Mutations in a minibinder against a DUF433 domain-containing protein

The target was a DUF433 domain-containing protein from Chloroflexota.

Target sequence: MPELKEARALYSTWREQLRSGPVILQEEDEEPWGVILPYRQFRQMQEAPTSHPYITRVPGRRGGRAVIRGTGITVALIARLYKAGDTIDEILESYPHLQPSWIYDAIGYYLDHRDEIEREIQENRLEALSERHHFTVDERGFVHFLASDELD

Starting binder: MSERERNRAAVQAIVDEAIALARRSGLEGRARQYERLARRLFDSTDGEIPLDDFELLIDLLEELEDEAEQ

Structure prediction before any mutation:
């Protein structure tokens, strides 16, 4: 391993060179054998694109669920807020790092992929939640919290 | 305490925790999100809590807890 001082100098040089794009590693008259990429670009290549430009999937994150690119915010969450009656402005107020076009794209993805997203929304956590928060659900779908004397 | 009063108190406690967390984390928009959702819920259901609305509140709280730890 190079000394720490030399490693810092190399990193500074690579950062400057990469401003113009990837660095192709190739010897004269041969096939390229490598490339140096900005880390952000490498991370983006690991994303699985969808038909919606701001919606992606990242293996190993959020169970592979569709998310807004560059965030952990799932399309399912946006769809739930939309169905609950939140306006685009209210969603932006809650998540000020988002852009309107990303939220509209997430809603569009939901509408194009209803079965996928509805399944994600309906992934039932009922048993875990009812144990954690001490409630039951009646036949009409309403929550009834247990009195403290009903807990052992 | 009636069942309706107990249900409202349980949800209000969750909402109050979420608002306090959001505000001490500098996330005022998230605090207002909880206020809005709770108001909408209590106005429209007269104290009855649909499972879907409760699950949304909990999921939002879990997300807020994750965000606040960054």
């Amino acid at each position: 391993m190079p000394e720490l001082k030399e490693a810092r100098a190399l990193y500074s040089t690579w950062r400057e060179q990469l401003r113009s794009g990837p660095v192709i590693l190739q010897e004269e008259d041969e096939e390229p054998w490598g490339v140096i990429l900005p880390y952000r670009q490498f991370r983006q290549m690991q994303e699985a694109p969808t038909s919606h430009p701001y919606i992606t999937r990242v293996p190993g994150r959020r169970g592979g669920r569709a998310v807004i690119r560059g965030t952990g915010i799932t399309v399912a969450l946006i769809a739930r807020l939309y169905k609950a009656g939140d306006t685009i402005d209210e969603i932006l107020e809650s998540y000020p790092h988002l852009q309107p076009s990303w939220i509209y794209d997430a809603i569009g993805y939901y509408l194009d992929h209803r079965d996928e997203i509805e399944r994600e929304i309906q992934e039932n956590r009922l048993e875990a939640l009812s144990e954690r928060h001490h409630f039951t659900v009646d036949e009409r779908g309403f929550v009834h919290f247990l009195a403290s004397d009903e807990l052992d | 305490m009636s069942e309706r009063e107990r249900n409202r108190a349980a949800v209000q406690a969750i909402v109050d925790e979420a608002i306090a967390l959001a505000r001490r984390s500098g996330l005022e928009g998230r605090a207002r999100q909880y206020e809005r959702l709770a108001r909408r819920l209590f106005d429209s259901t007269d104290g009855e809590i649909p499972l879907d609305d409760f699950e949304l509140l909990i999921d939002l709280l879990e997300e807020l807890e994750d965000e606040a730890e960054q």

All structures and outcomes here came from computational prediction, and none was confirmed by experiment.

The first variant changed binder N to D at position 7 and L to Y at position 51. N7 had contacted target F145, while L51, on the third helix, lay against target L126, F135, V137 and V143. Predicted affinity rose, and this design became the incumbent. D7 added a hydrogen bond to target H144. Y51 kept the hydrophobic contacts, reached target L129 and hydrogen-bonded to the L126 backbone. Either mutation could have supplied the gain.

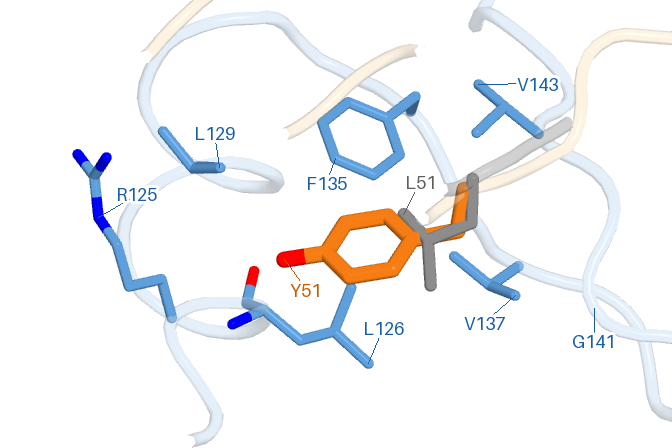
L to Y at position 51 near target L126, F135, V137 and V143, with the old side chain gray, the new one orange and target residues blue. The close-ups each come from a single predicted structure, whose polar contacts are dashed; only those that persist from model to model count as bonds in the text.

Next came E to S at position 3 and Q to N at position 33, where the old residues had hydrogen-bonded to target H144 and rested on target S94, respectively. The modelled interface deteriorated, so both were dropped. S3 had no stable partner, and N33 traded packing for a hydrogen bond to S94. The shorter side chains may have lacked reach.

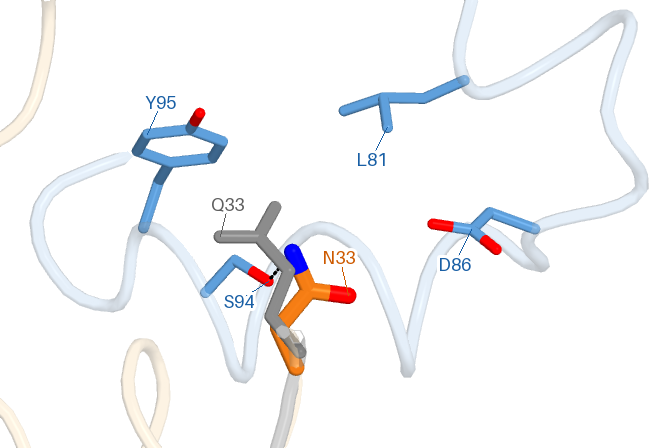
Q to N at position 33, with target L81, D86, S94 and Y95.

E to S at both positions 62 and 63 replaced salt bridges to target R125 and R132 and a hydrogen bond to target Y95. Predicted binding was reduced, and the incumbent stayed. S62 made no lasting contact and S63 only grazed target L77. Losing the acid opposite the arginines was a plausible cost.

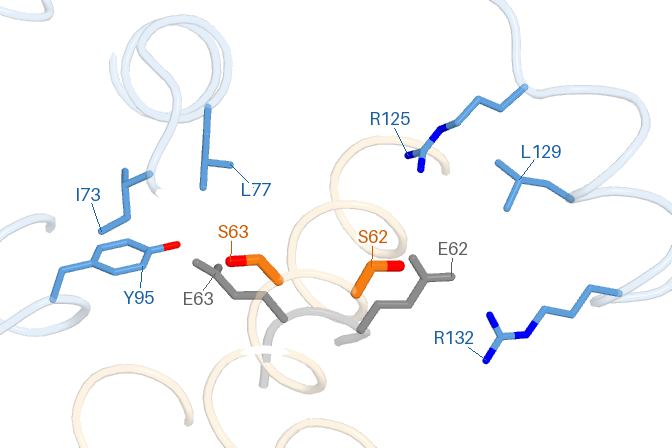
E to S at positions 62 and 63, with target Y95, R125 and R132.

Another variant combined E to D at position 3, L to F at position 56 and L to E at position 60. E3 had bonded to target H144, L56 lay on target R80, and L60 brushed target L77, L81 and Y95. Predicted affinity fell sharply, and the set was discarded. No reliable complex emerged to explain why, although a charge at 60 may have been a poor match for those nonpolar neighbours.

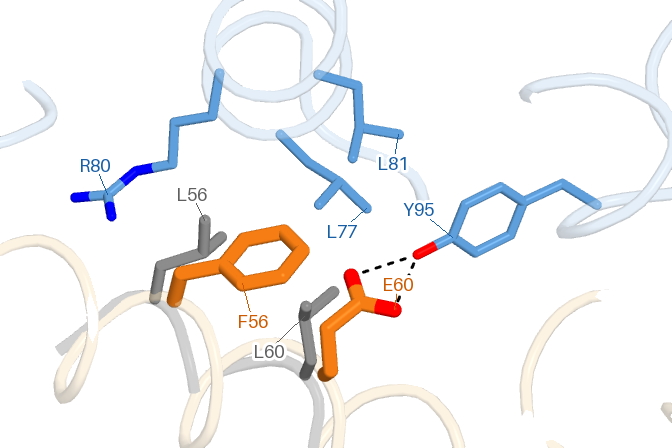
L to F at position 56 and L to E at position 60, with target L77, R80, L81 and Y95.

E to L at position 48 and P to A at position 50 were tried with L to I at position 56. Both loop residues had touched target F142, E48 also pairing with target R140, and L56 had met target R80. The modelled interaction got weaker, leaving the incumbent in place. The loop still reached F142, but the salt bridge was gone and I56 merely skimmed target L81. Either loss could have mattered.

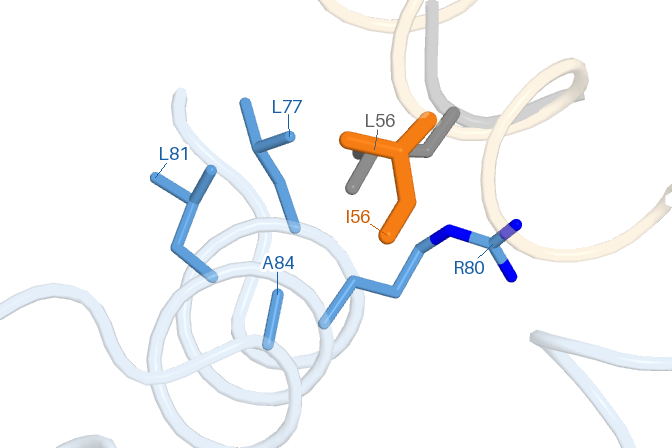
L to I at position 56, with target L77, R80, L81 and A84.

The following variant carried R to V at position 40, L to A at position 56 and E to I at position 62. R40 had formed salt bridges with target D86 and E90, L56 had packed on target R80, and E62 had paired with target R125 and R132. The combination was predicted to be severely damaging and was rejected. Its placement on the target was uncertain, perhaps because so much charge pairing was removed at once.

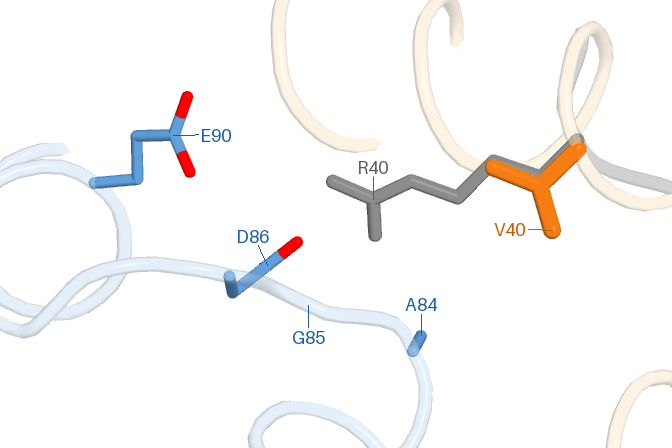
R to V at position 40, with target A84, G85, D86 and E90.

A to M at position 10 accompanied F to Q at position 54. Both old residues had touched target F145, and F54 also lay against target H133, F135 and V143. Predicted binding was greatly reduced, and neither was kept. The model found no convincing pose. A polar amide in this hydrophobic cluster, or crowding by methionine, might have been responsible.

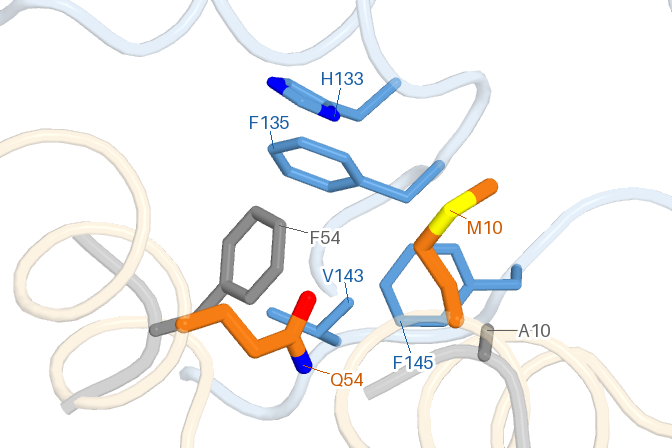
F to Q at position 54 and A to M at position 10, overlaid on the earlier design's pose with target H133, F135, V143 and F145.

R to L at position 30, R to W at position 36 and L to W at position 60 came together. R30 had rested on target S94 and Y95, R36 had paired with target D86, E90 and E93, and L60 had lightly touched target L77, L81 and Y95. The modelled interface deteriorated badly, and the incumbent stood. Without a dependable pose, lost arginine contacts and tryptophan bulk both remained possible causes.

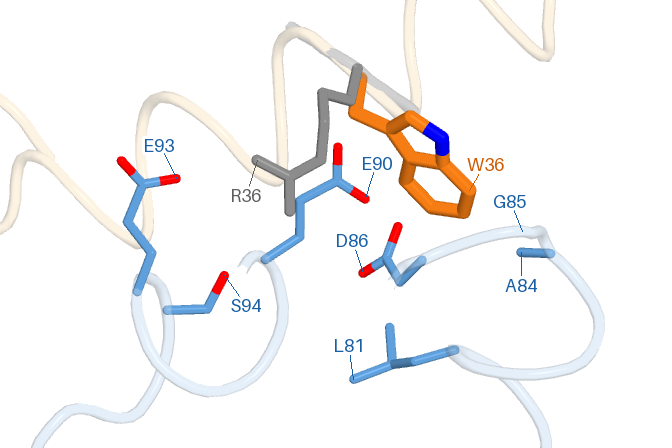
R to W at position 36, overlaid on the earlier design's pose with target D86, E90 and E93.

Next were R to H at position 32, L to M at position 56 and E to L at position 62. The old residues had engaged target E93, R80 and the R125/R132 pair, respectively. Predicted affinity fell, and the mutations were set aside. M56 extended its packing to target L81 and A84, but H32 kept only a hydrogen bond and packing with E93, and L62 simply leaned on R132. The lost salt bridges probably outweighed the added packing.

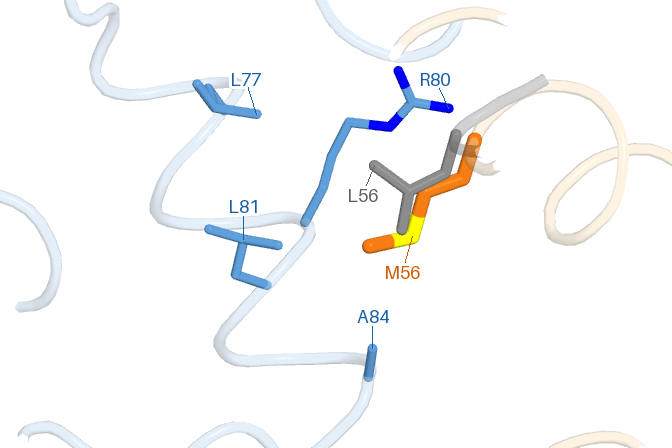
L to M at position 56, with target L77, R80, L81 and A84.

The tenth variant made L to Q at position 37, D to E at position 52 and E to Q at position 63. L37 had no regular partner, D52 made a backbone hydrogen bond with target R80, and E63 bonded to target Y95. The modelled interface improved, giving a new incumbent. Q37 hydrogen-bonded to target D86, E52 retained the R80 bond, and Q63 sat loosely near target R62, L77 and Y95. The new D86 bond may have helped, though it was not tested alone.

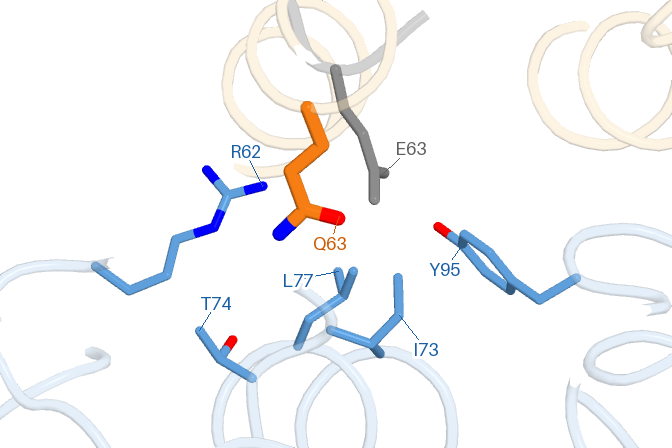
E to Q at position 63, with target R62, L77 and Y95.

I to L at position 58 and D to E at position 59 altered residues that had packed on target H133 and paired with target R80. This was predicted to be advantageous, and both were carried forward. L58 now touched target L129 as well, E59 kept the salt bridge, and binder E65 gained one with target R132. Leucine's shape and glutamate's reach may have seated the helix better, and both generally favor helices.

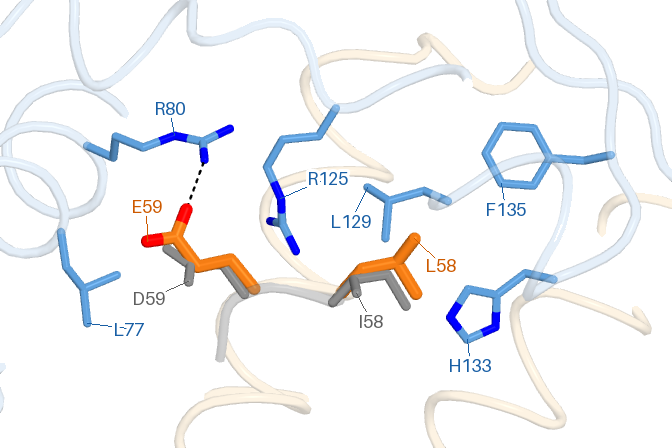
I to L at position 58 and D to E at position 59, with target R80, L129 and H133.

The first helix then received D to S at position 7, V to M at position 11 and I to T at position 14. D7 had bonded to target H144 and the F145 backbone, V11 lay on F145, and I14 grazed target H133. The modelled interaction got much weaker, and the variant was abandoned. S7 touched F145 without hydrogen bonding, M11 only brushed H133, and T14 lost contact. The helix had apparently loosened its hold around F145.

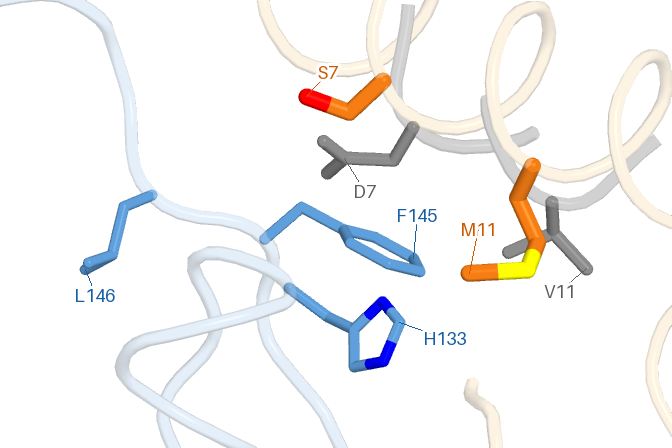
D to S at position 7 and V to M at position 11, with the old binder overlaid on the new pose beside target H133, F145 and L146.

E to H at position 3, Y to F at position 51 and L to T at position 60 followed. E3 had bonded to target H144, Y51 occupied the patch around target F135, and L60 lay on target L77. Predicted binding was essentially unchanged, so the incumbent was retained. H3 had no consistent contact and T60 only a faint one, while F51 reproduced the tyrosine's packing. The hydroxyl at 51 therefore seemed dispensable.

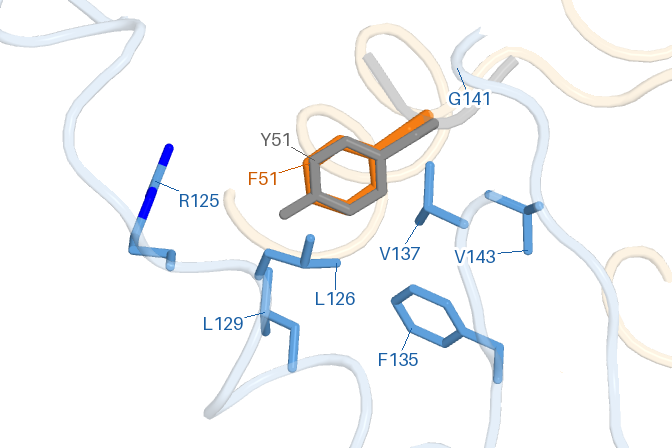
Y to F at position 51, with target L126, F135, V137 and V143.

Another set comprised R to M at position 30, E to L at position 52 and L to E at position 56. R30 had lain on target S94 and Y95, and the other two had contacted target R80. Predicted affinity dropped steeply, and none was adopted. M30 preserved the packing, but L52 lost contact and E56 scarcely reached R80, forming no salt bridge. A weaker hold on R80 was a possible cause.

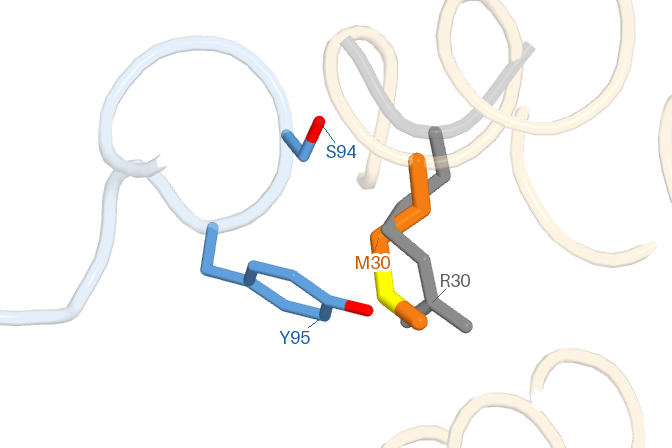
R to M at position 30, with target S94 and Y95.

R to A at position 24 was paired with F to L at position 54. R24 had no steady partner, whereas F54 packed on target F135, V143 and F145. The pair was predicted to be tolerated, without displacing the incumbent. A24 stayed clear of the target and L54 met the same residues as before, suggesting that this site needed hydrophobic bulk but not necessarily a ring.

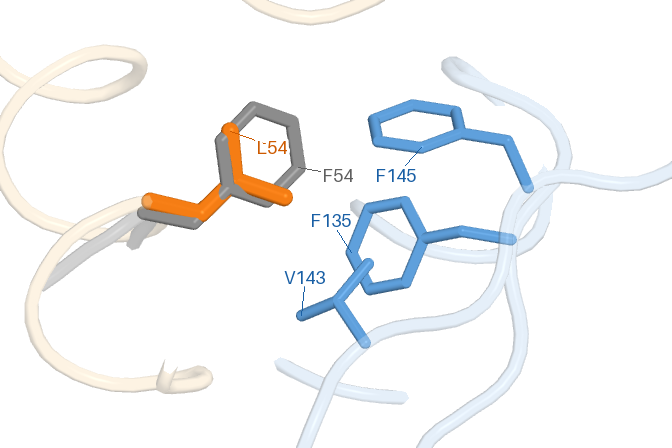
F to L at position 54, with target F135, V143 and F145.

E to Q at position 3, T to N at position 45 and L to Y at position 56 were introduced together. E3 had bonded to target H144, T45 had no persistent contact, and L56 lay on target R80. The modelled interaction got stronger, and this became the incumbent. Q3 packed on H144 and hydrogen-bonded to the target F145 backbone, N45 reached target F142, and Y56 stayed on R80. Aromatic rings can pack well against arginine, but the earlier variant containing F56 had fared poorly, so the ring alone could not be credited.

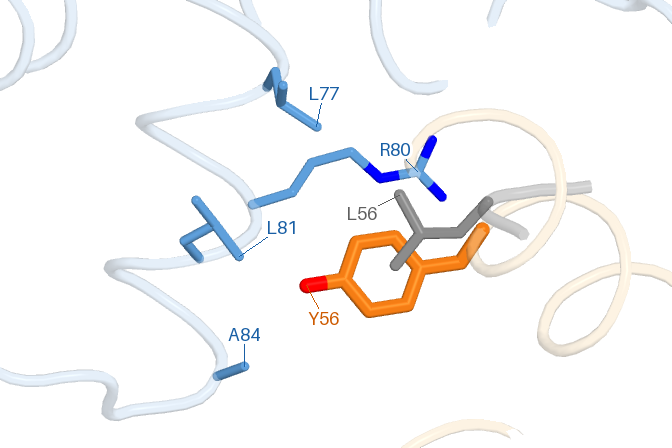
L to Y at position 56, with target L77, R80, L81 and A84.

E to S at position 55 came with D to E at position 66. E55 had formed salt bridges with target R80 and R125 and packed on target L129, while D66 paired with target R62. Predicted binding was sharply reduced, and both were rejected. E66 kept its salt bridge, but S55 made only glancing contact with R80 and L129, making position 55 the likelier cause.

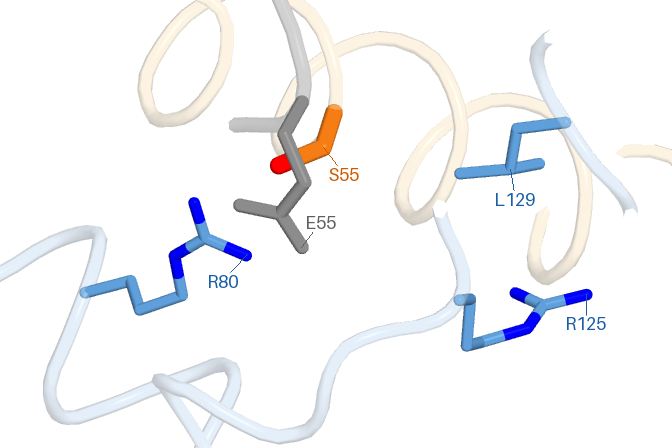
E to S at position 55, with target R80, R125 and L129.

The best design overall was the one that introduced Q3, N45 and Y56, which also inherited D7, Q37, Y51, E52, L58, E59 and Q63. Its predicted binding was far better than that of the start, and its interface was modelled with confidence.

Final binder: MSQRERDRAAVQAIVDEAIALARRSGLEGRARQYERQARRLFDSNDGEIPYEDFEYLLELLEQLEDEAEQ

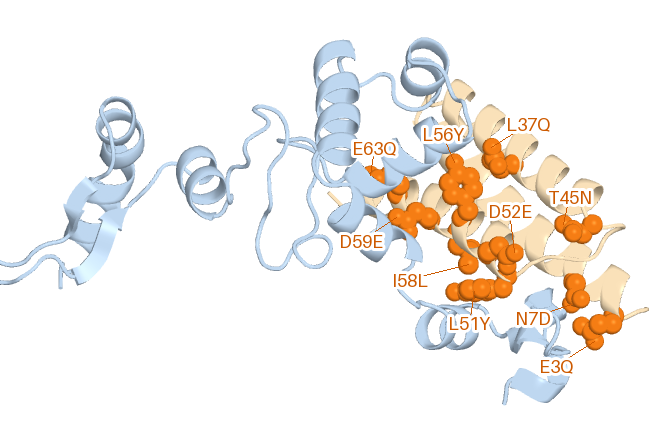
The final complex, with the target pale blue, the binder pale orange and side chains that differ from the start as orange spheres.

Although mutations were tested only in groups, the predictions favored a hydrophobic centre flanked by acids. Binder position 51 suited Y or F against target L126, F135, V137 and V143, position 54 suited F or L against target F135, V143 and F145, and L58 covered target L129 and H133. Beside these, binder I49 and Y51 made backbone hydrogen bonds with target V143 and G141. Around target H144 and F145, the favored arrangement was polar Q3 and D7 with compact A10 and V11.

The predictions also favored acids at binder positions 55, 59 and 62, facing target R65, R80, R125 and R132, with E48 opposite target R140 and Y56 against R80. Changes to avoid, judging by the variants that contained them, were removing the acid at 55 or 62, placing a polar residue at 54, putting an acid at 56 or 60, and replacing R30 with a hydrophobic side chain.